The target is a C-type lectin domain-containing protein from oysters (Ostreidae).

Target sequence: MTNKFAFVVVVWVCMTIQVYSARCHVGWIRFQNKCYWFSHDSRPWGEAEGIVSVFHSKLAEPMTEAESNFLISHSQIQPSDYWIGISDMIEEGRWIYSSNQNVIQMNGWAPGEPNGHTGENCVQLRSGVHGKWIDIGCGQNYRIICEAKVKEIDGIIG

Starting minibinder sequence: MPLTPEELRERSVERARQALRDRGFDPENMPGPDDAEDDPEVDAMKEAAFDIYAEAKAEILAE

Predicted complex (target, then binder):
């Protein structure tokens, strides 16, 4: 008994869907259904948030260990410190994603972090602790990891 | 009269987006990923956006 025709049709549809959902803008690096961009310039956290908004994007929001490991791996190729989209500015000790204000879904903290210092309300991937998270003052200059959704290409073909 | 942080950010973003348009870029429709290895100019433009945003913010604060 063979359903080879149904199997072929299903494979074709899956392959075409994957192709159309697989694109990132120039200079962005894809992981799963997201696109990431690692800046060379450094800015305070608030400016970083504004800059990524220029591109209809957000600071990176690691939500799974796989995503976090991908970000760590790329941040350590040329080791640097990077702002990500996590803060407790709205309520001290309550760490939320900047884009949706939901409490963080994973624990990426370096040992001993967050250390609870007043005024250290922003989160970075820290090269000195192998890309794990630390809380630090939001006014310092660090590079930026920008995140966007992978785009369907219907409006961009041409 | 001082702007709220949200008002400052919103105005800074829109002014920066307009400055990009004036340079011939469309922030709504940036080039696709297939040209990444061929287009260092797009990477340079993304890094220049940091300066463009900072200038836009400074201009608004000076108003």

Every structure and binding outcome described here is a computational prediction, not a measurement.

The first variant makes three mutations in the binder, Asp35Glu, Asp39Leu and Lys57His, and comes out behind the starting design in the prediction. The original residues do little at the interface: Asp35 has no lasting contact, while Asp39 and Lys57 only graze the target's Val26 and Glu47, respectively. Yet the variant cannot be placed reliably on the target, which these contacts do not explain. The starting sequence remains the working design.

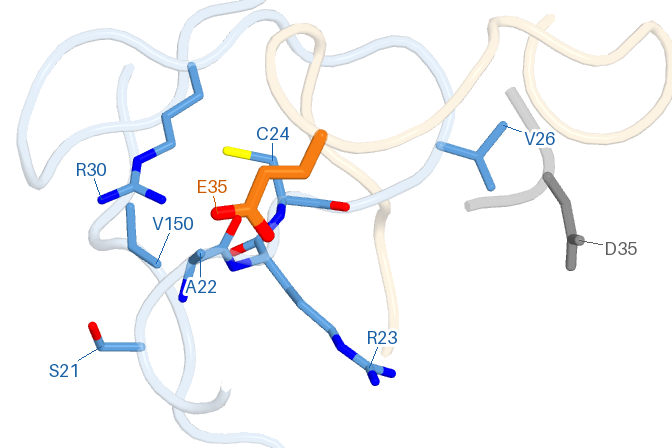
Asp35Glu, with the old side chain in gray, the new one in orange, and target residues including Arg23, Cys24 and Val26 in blue. Here and below, any dashes link polar atoms that lie close in one sampled model; only those that persist from model to model count as bonds in the text.

Phe50Gln, on its own, is computed to be unfavorable. From the binder's second helix, Phe50 rests against the target's Trp37, Asp41, Arg43, Ile51 and Ile144. With glutamine there, the binding mode becomes uncertain. A flexible, polar amide is probably a poor substitute for a flat ring beside a tryptophan and two isoleucines.

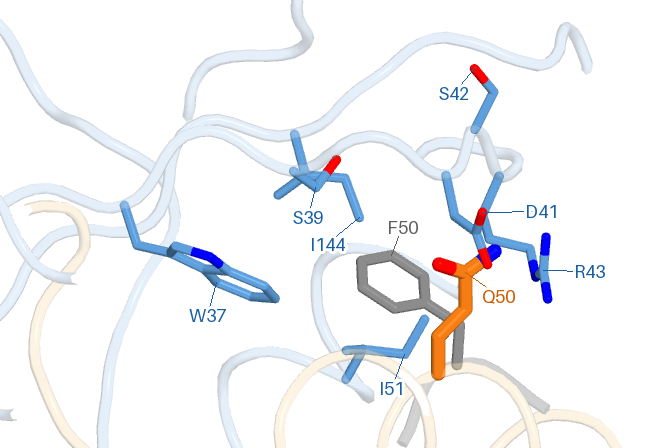
Phe50Gln among target residues including Trp37, Arg43, Ile51 and Ile144.

Tyr53Gly is predicted to destabilize the complex severely. One helical turn beyond binder Phe50, Tyr53 lies across Glu47, Gly50 and Ile51 of a target helix, where the glycine leaves room for a ring to come close. The mutation removes that ring and may also loosen the binder's helix, and no dependable pose remains.

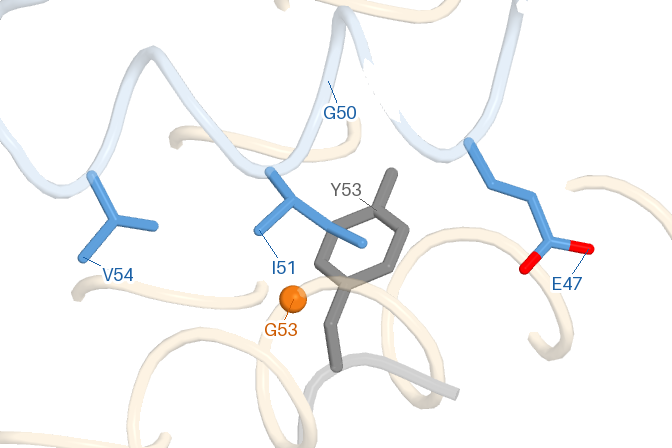
Tyr53Gly opposite the target's Glu47, Gly50, Ile51 and Val54.

Combining Arg17Asn, Val42Leu and Tyr53Phe puts the binder far behind in the prediction. Arg17, on its first helix, lies against the target's Val54 and His56, hydrogen bonding to the valine's backbone and to the histidine. Asparagine is probably too short to do the same. But the binder also loses its Tyr53 hydroxyl and changes Val42, which has no regular target partner, and without a clear pose the blame cannot be divided.

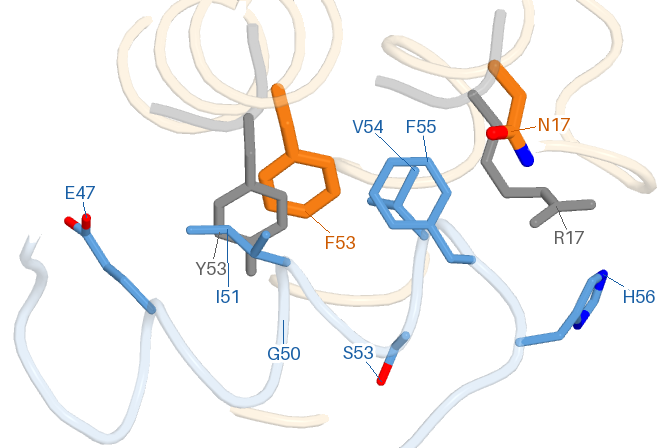
Tyr53Phe and Arg17Asn with target residues including Glu47, Ile51, Val54 and His56.

A variant with Arg9Gln, Arg17Met and Leu20Phe, all in the first helix, is computed to be strongly unfavorable. In the working design, Arg9 leans on target Gly50 and Leu20 brushes target Val54. Methionine keeps much of Arg17's length but lacks its hydrogen bond donors, one possible reason that this binder finds no well-defined position.

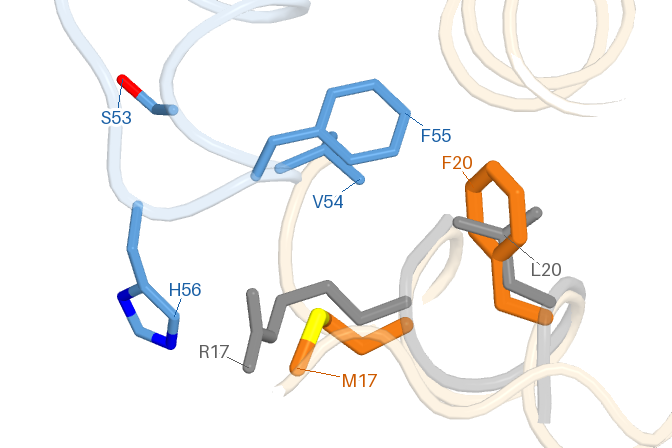
Arg17Met and Leu20Phe beside the target's Ser53, Val54, Phe55 and His56.

Gly32Leu is predicted to stabilize the complex substantially. This glycine, in the loop between the binder's helices, only skims the target's His25 and Val26. Leucine supplies a side chain that settles against target His25 and Ile153. Elsewhere, binder Arg17 gains a hydrogen bond to the backbone of target Ser53, and binder Pro27 meets target Val54. Burying more nonpolar surface while restraining a flexible loop is a plausible explanation. The mutation joins the working design.

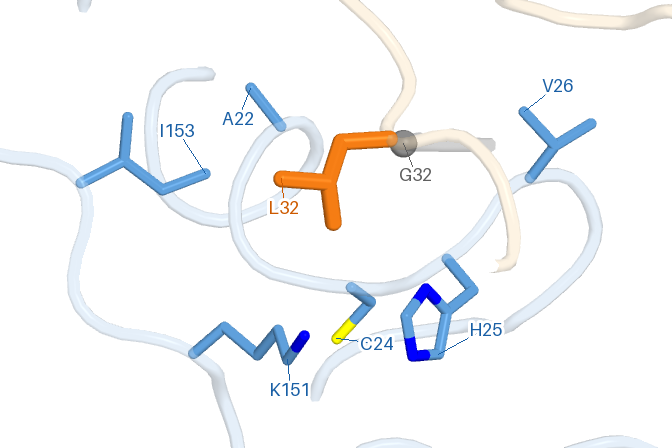
Gly32Leu with target residues including His25, Val26 and Ile153.

Adding Arg9Gln, Ala36Ser and Lys46Glu comes out about level in the prediction. Lys46, on the binder's second helix, contacts the target's Trp37 and Phe55 and hydrogen bonds to its Val26 backbone. In a shifted pose, Glu46 keeps the Trp37 contact and bonds to the backbone of target His40 and Asp41, though close to the latter's negative charge. Binder Gln9 still covers target Gly50, and binder Ser36 has no lasting partner. Gains and losses may cancel, and the mutations are not kept.

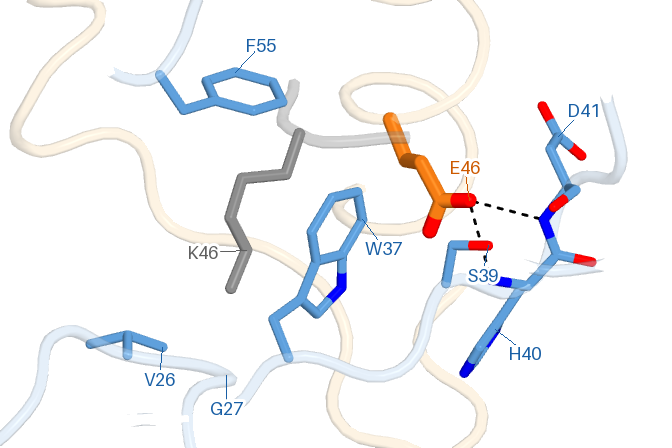
Lys46Glu with target residues including Val26, Trp37, His40 and Asp41.

Together, Arg17Tyr, Lys46Ser and Asp51Val are computed to be highly unfavorable. They remove three charged binder side chains with polar partners: Arg17 bonds to the target's Ser53, Val54 and His56, Lys46 to its Val26, and Asp51 forms a salt bridge with its Arg43. The replacements seem unlikely to reproduce these links, and the variant has no trustworthy pose.

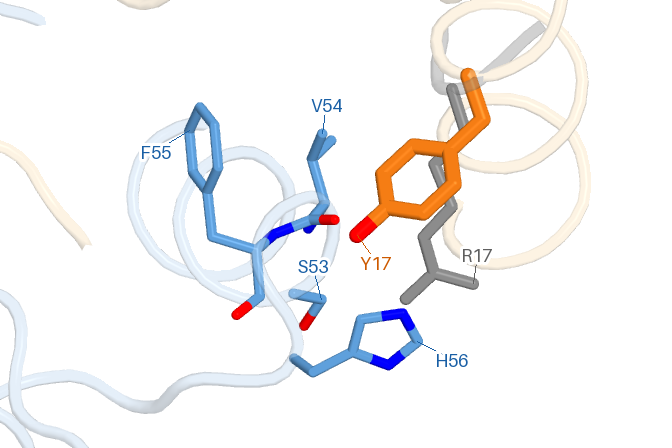
Arg17Tyr next to the target's Ser53, Val54, Phe55 and His56.

With Arg9Gln, Pro33Ala and Lys46Glu, the binder comes out ahead in the prediction. Its loop residue Pro33 sits against the target's Cys24 and His25, whereas Ala33 makes a backbone-to-backbone hydrogen bond with Cys24 and touches target Val26. Unlike proline, alanine has a backbone NH to donate, which may help. Binder Glu46 now hydrogen bonds to target Trp28 and Trp37, and binder Gln9 stays on target Gly50. The earlier variant with Arg9Gln and Lys46Glu hints that Pro33Ala matters, but it also carries Ala36Ser, so the comparison is imperfect. Gln9, Ala33 and Glu46 all enter the working design.

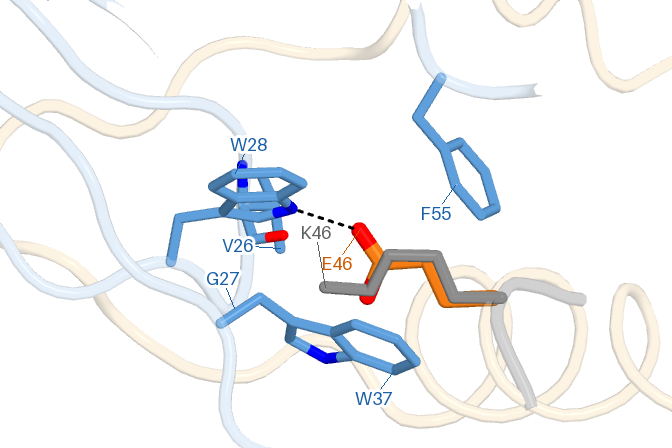
Lys46Glu with the target's Val26, Gly27, Trp28, Trp37 and Phe55.

Glu28Met, Glu46Asp and Phe50Trp are predicted to destabilize the complex greatly. Binder Met28 still touches target His56 but loses the glutamate's hydrogen bond to it. Binder Asp46, one carbon shorter than before, no longer bonds to the target's Trp28 and Trp37. The larger ring at binder position 50 reaches target Ala48, while other packing disappears, including binder Val13 against target Gly50. The added bulk apparently does not make up for these losses, and may contribute to them.

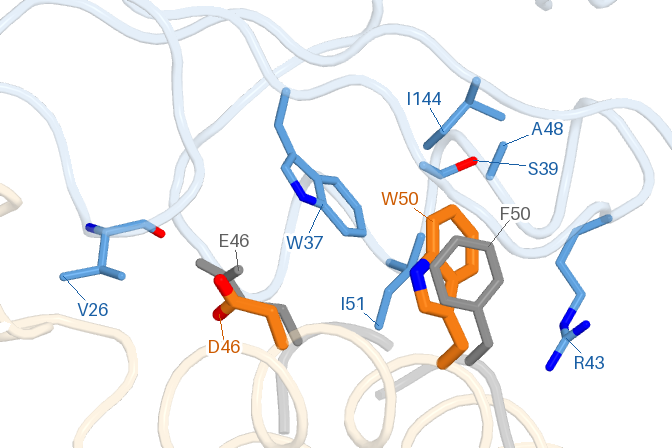
Phe50Trp and Glu46Asp among target residues including Trp37, Arg43, Ala48 and Ile51.

The variant carrying Val13Leu, Arg17Pro and Lys57Ile falls far behind in the prediction. Binder Val13 fits against the target's Gly50, Ser53 and Val54, where leucine could be too large, while binder Lys57 hardly reaches target Glu47. Proline removes Arg17's hydrogen bonding side chain and is liable to kink the first helix. No reliable bound arrangement emerges to separate these possibilities.

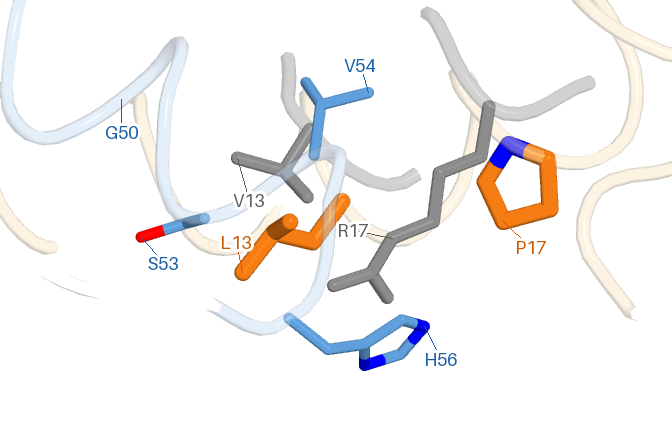
Val13Leu and Arg17Pro facing the target's Gly50, Ser53, Val54 and His56.

Asp35Leu, Ala36Ser and Asp43Glu are computed to be favorable as a set. Where binder Asp35 has no regular partner, Leu35 nestles among the target's Phe38, His40, Ile77 and Gln78, and its backbone hydrogen bonds to Gln78. Binder Ser36 just reaches target Ile77, and position 43 goes from grazing target Gly27 to resting on target His40.

The pose shifts too, costing binder Arg17 its bonds to target Ser53 and His56 but giving binder Glu28 and Asn29 hydrogen bonds to target His25. Covering a new, partly hydrophobic patch with leucine looks like the main gain, though no variant isolates it. All three mutations are carried forward.

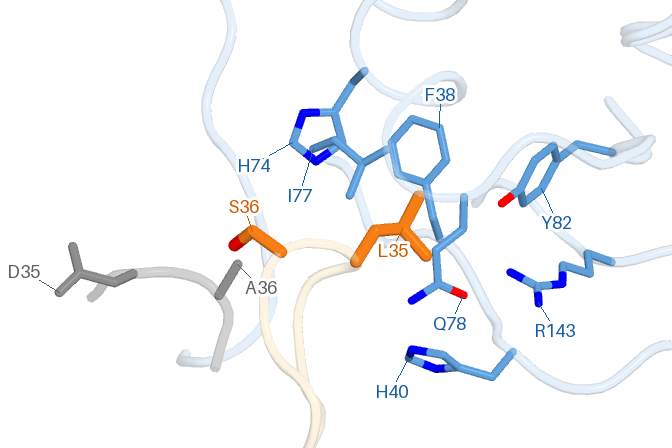
Asp35Leu and Ala36Ser with target residues including Phe38, His40, Ile77 and Gln78.

Introducing Leu32Met, Asp34Glu and Tyr53Phe is predicted to be strongly destabilizing. In the working design, Leu32 now lies against the target's Trp28, Trp37 and Phe55, and methionine keeps those partners. Binder Asp34 touches target Ile29 and hydrogen bonds to target His74, while the longer glutamate does neither. Binder Phe53 retains most of the tyrosine's packing but misses target Val54. Even conservative substitutions can evidently disturb a close fit when combined.

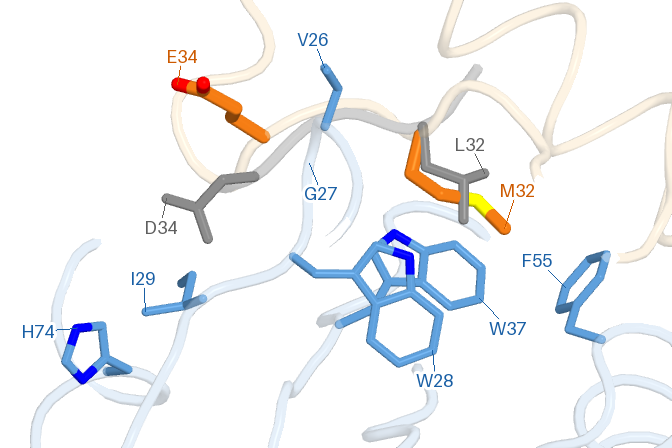
Leu32Met and Asp34Glu with target residues including Trp28, Ile29, Trp37, Phe55 and His74.

Gln9His, Leu32Phe and Ala49Ser leave the binder far behind in the prediction. Its His9 gains a hydrogen bond to target Ser53, and its Ser49, like the alanine, only brushes target Phe55. Binder Phe32 keeps the target's Trp37 and Phe55 and adds a backbone bond to its Val26, but leaves its Trp28. Binder Asp34 again loses target Ile29 and His74, so the bulkier ring may be displacing the loop.

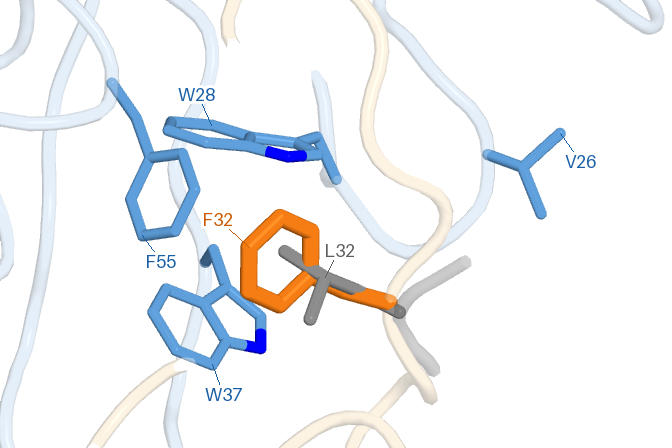
Leu32Phe beside the target's Val26, Trp28, Trp37 and Phe55.

The combination of Arg17Val, Leu32Thr and Glu43Ser is computed to be unfavorable. Binder Val17 touches target Val54 without arginine's hydrogen bond, and the short Ser43 gives up target His40. As the pose shifts, binder Thr32 ends up by the target's Cys24 and His25, away from the aromatic cluster that holds leucine. A smaller, more polar side chain probably suits that cluster less well.

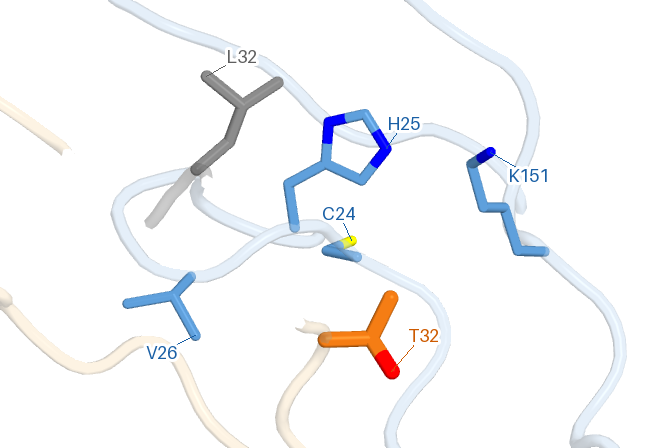
Leu32Thr with the target's Cys24, His25, Val26 and Lys151.

Glu46Phe alone is predicted to destabilize the complex. In the working design, Glu46 hydrogen bonds to target His40 and to the backbone of both His40 and Asp41. Phenylalanine's side chain can make none of these bonds, and it lies against the target's Trp28, Trp37 and Phe55 instead. These are binder Leu32's partners, so the two may compete. The pose also moves, and binder Glu28 and Asn29 lose their hold on target His25.

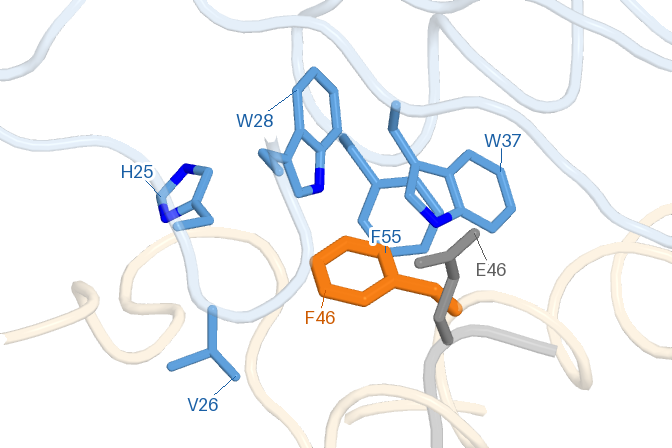
Glu46Phe with the target's His25, Val26, Trp28, Trp37 and Phe55.

A variant with Arg17Ile, Pro27Val and Asp51His comes out far behind in the prediction. Binder Ile17 keeps contact with target Val54 but has no side-chain donor for its backbone, and binder His51 turns the salt bridge with target Arg43 into a glancing touch. Binder Val27 meets target Phe55, and the loop trades contacts around target His25 as the pose shifts. The new packing seems a poor exchange for the lost polar links.

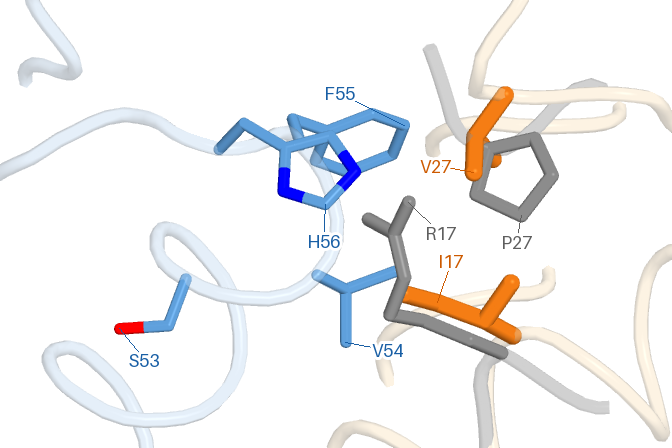
Arg17Ile and Pro27Val near the target's Ser53, Val54, Phe55 and His56.

The best design overall carries Arg9Gln, Gly32Leu, Pro33Ala, Asp35Leu, Ala36Ser, Asp43Glu and Lys46Glu. It comes out far ahead of the start in the prediction, with a confidently modelled interface.

Final sequence: MPLTPEELQERSVERARQALRDRGFDPENMPLADLSEDDPEVEAMEEAAFDIYAEAKAEILAE

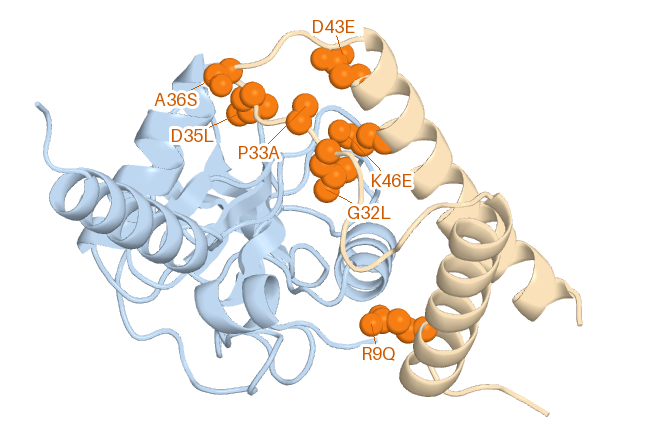
The whole final complex, with the target in pale blue, the binder in pale orange, and side chains that differ from the start as orange spheres.

Against this target, the predictions favor two aromatic anchors on the binder's second helix: Phe50 against the target's Trp37, Ile51 and Ile144, and Tyr53 over its Gly50. Replacing the first with glutamine or the second with glycine is unfavorable by itself. They also favor a loop that takes part in the interface, with binder Leu32 on the target's Trp28, Trp37 and Phe55, and binder Leu35 by its Phe38 and Ile77. Of those leucines, only Leu32 shows its benefit in a single mutation.

Around this core, the predictions favor polar side chains of suitable reach: binder Arg17 to the backbone of target Val54, binder Asp34 to target His74, binder Glu46 to target His40, and binder Asp51 to target Arg43. Much of that evidence comes from combined mutations, although every variant that replaces Arg17 falls behind. The changes to avoid, as computed, are trading these polar links for hydrophobic bulk and, more tentatively, enlarging the binder's Val13, Leu32 or Phe50, which already appear to fit.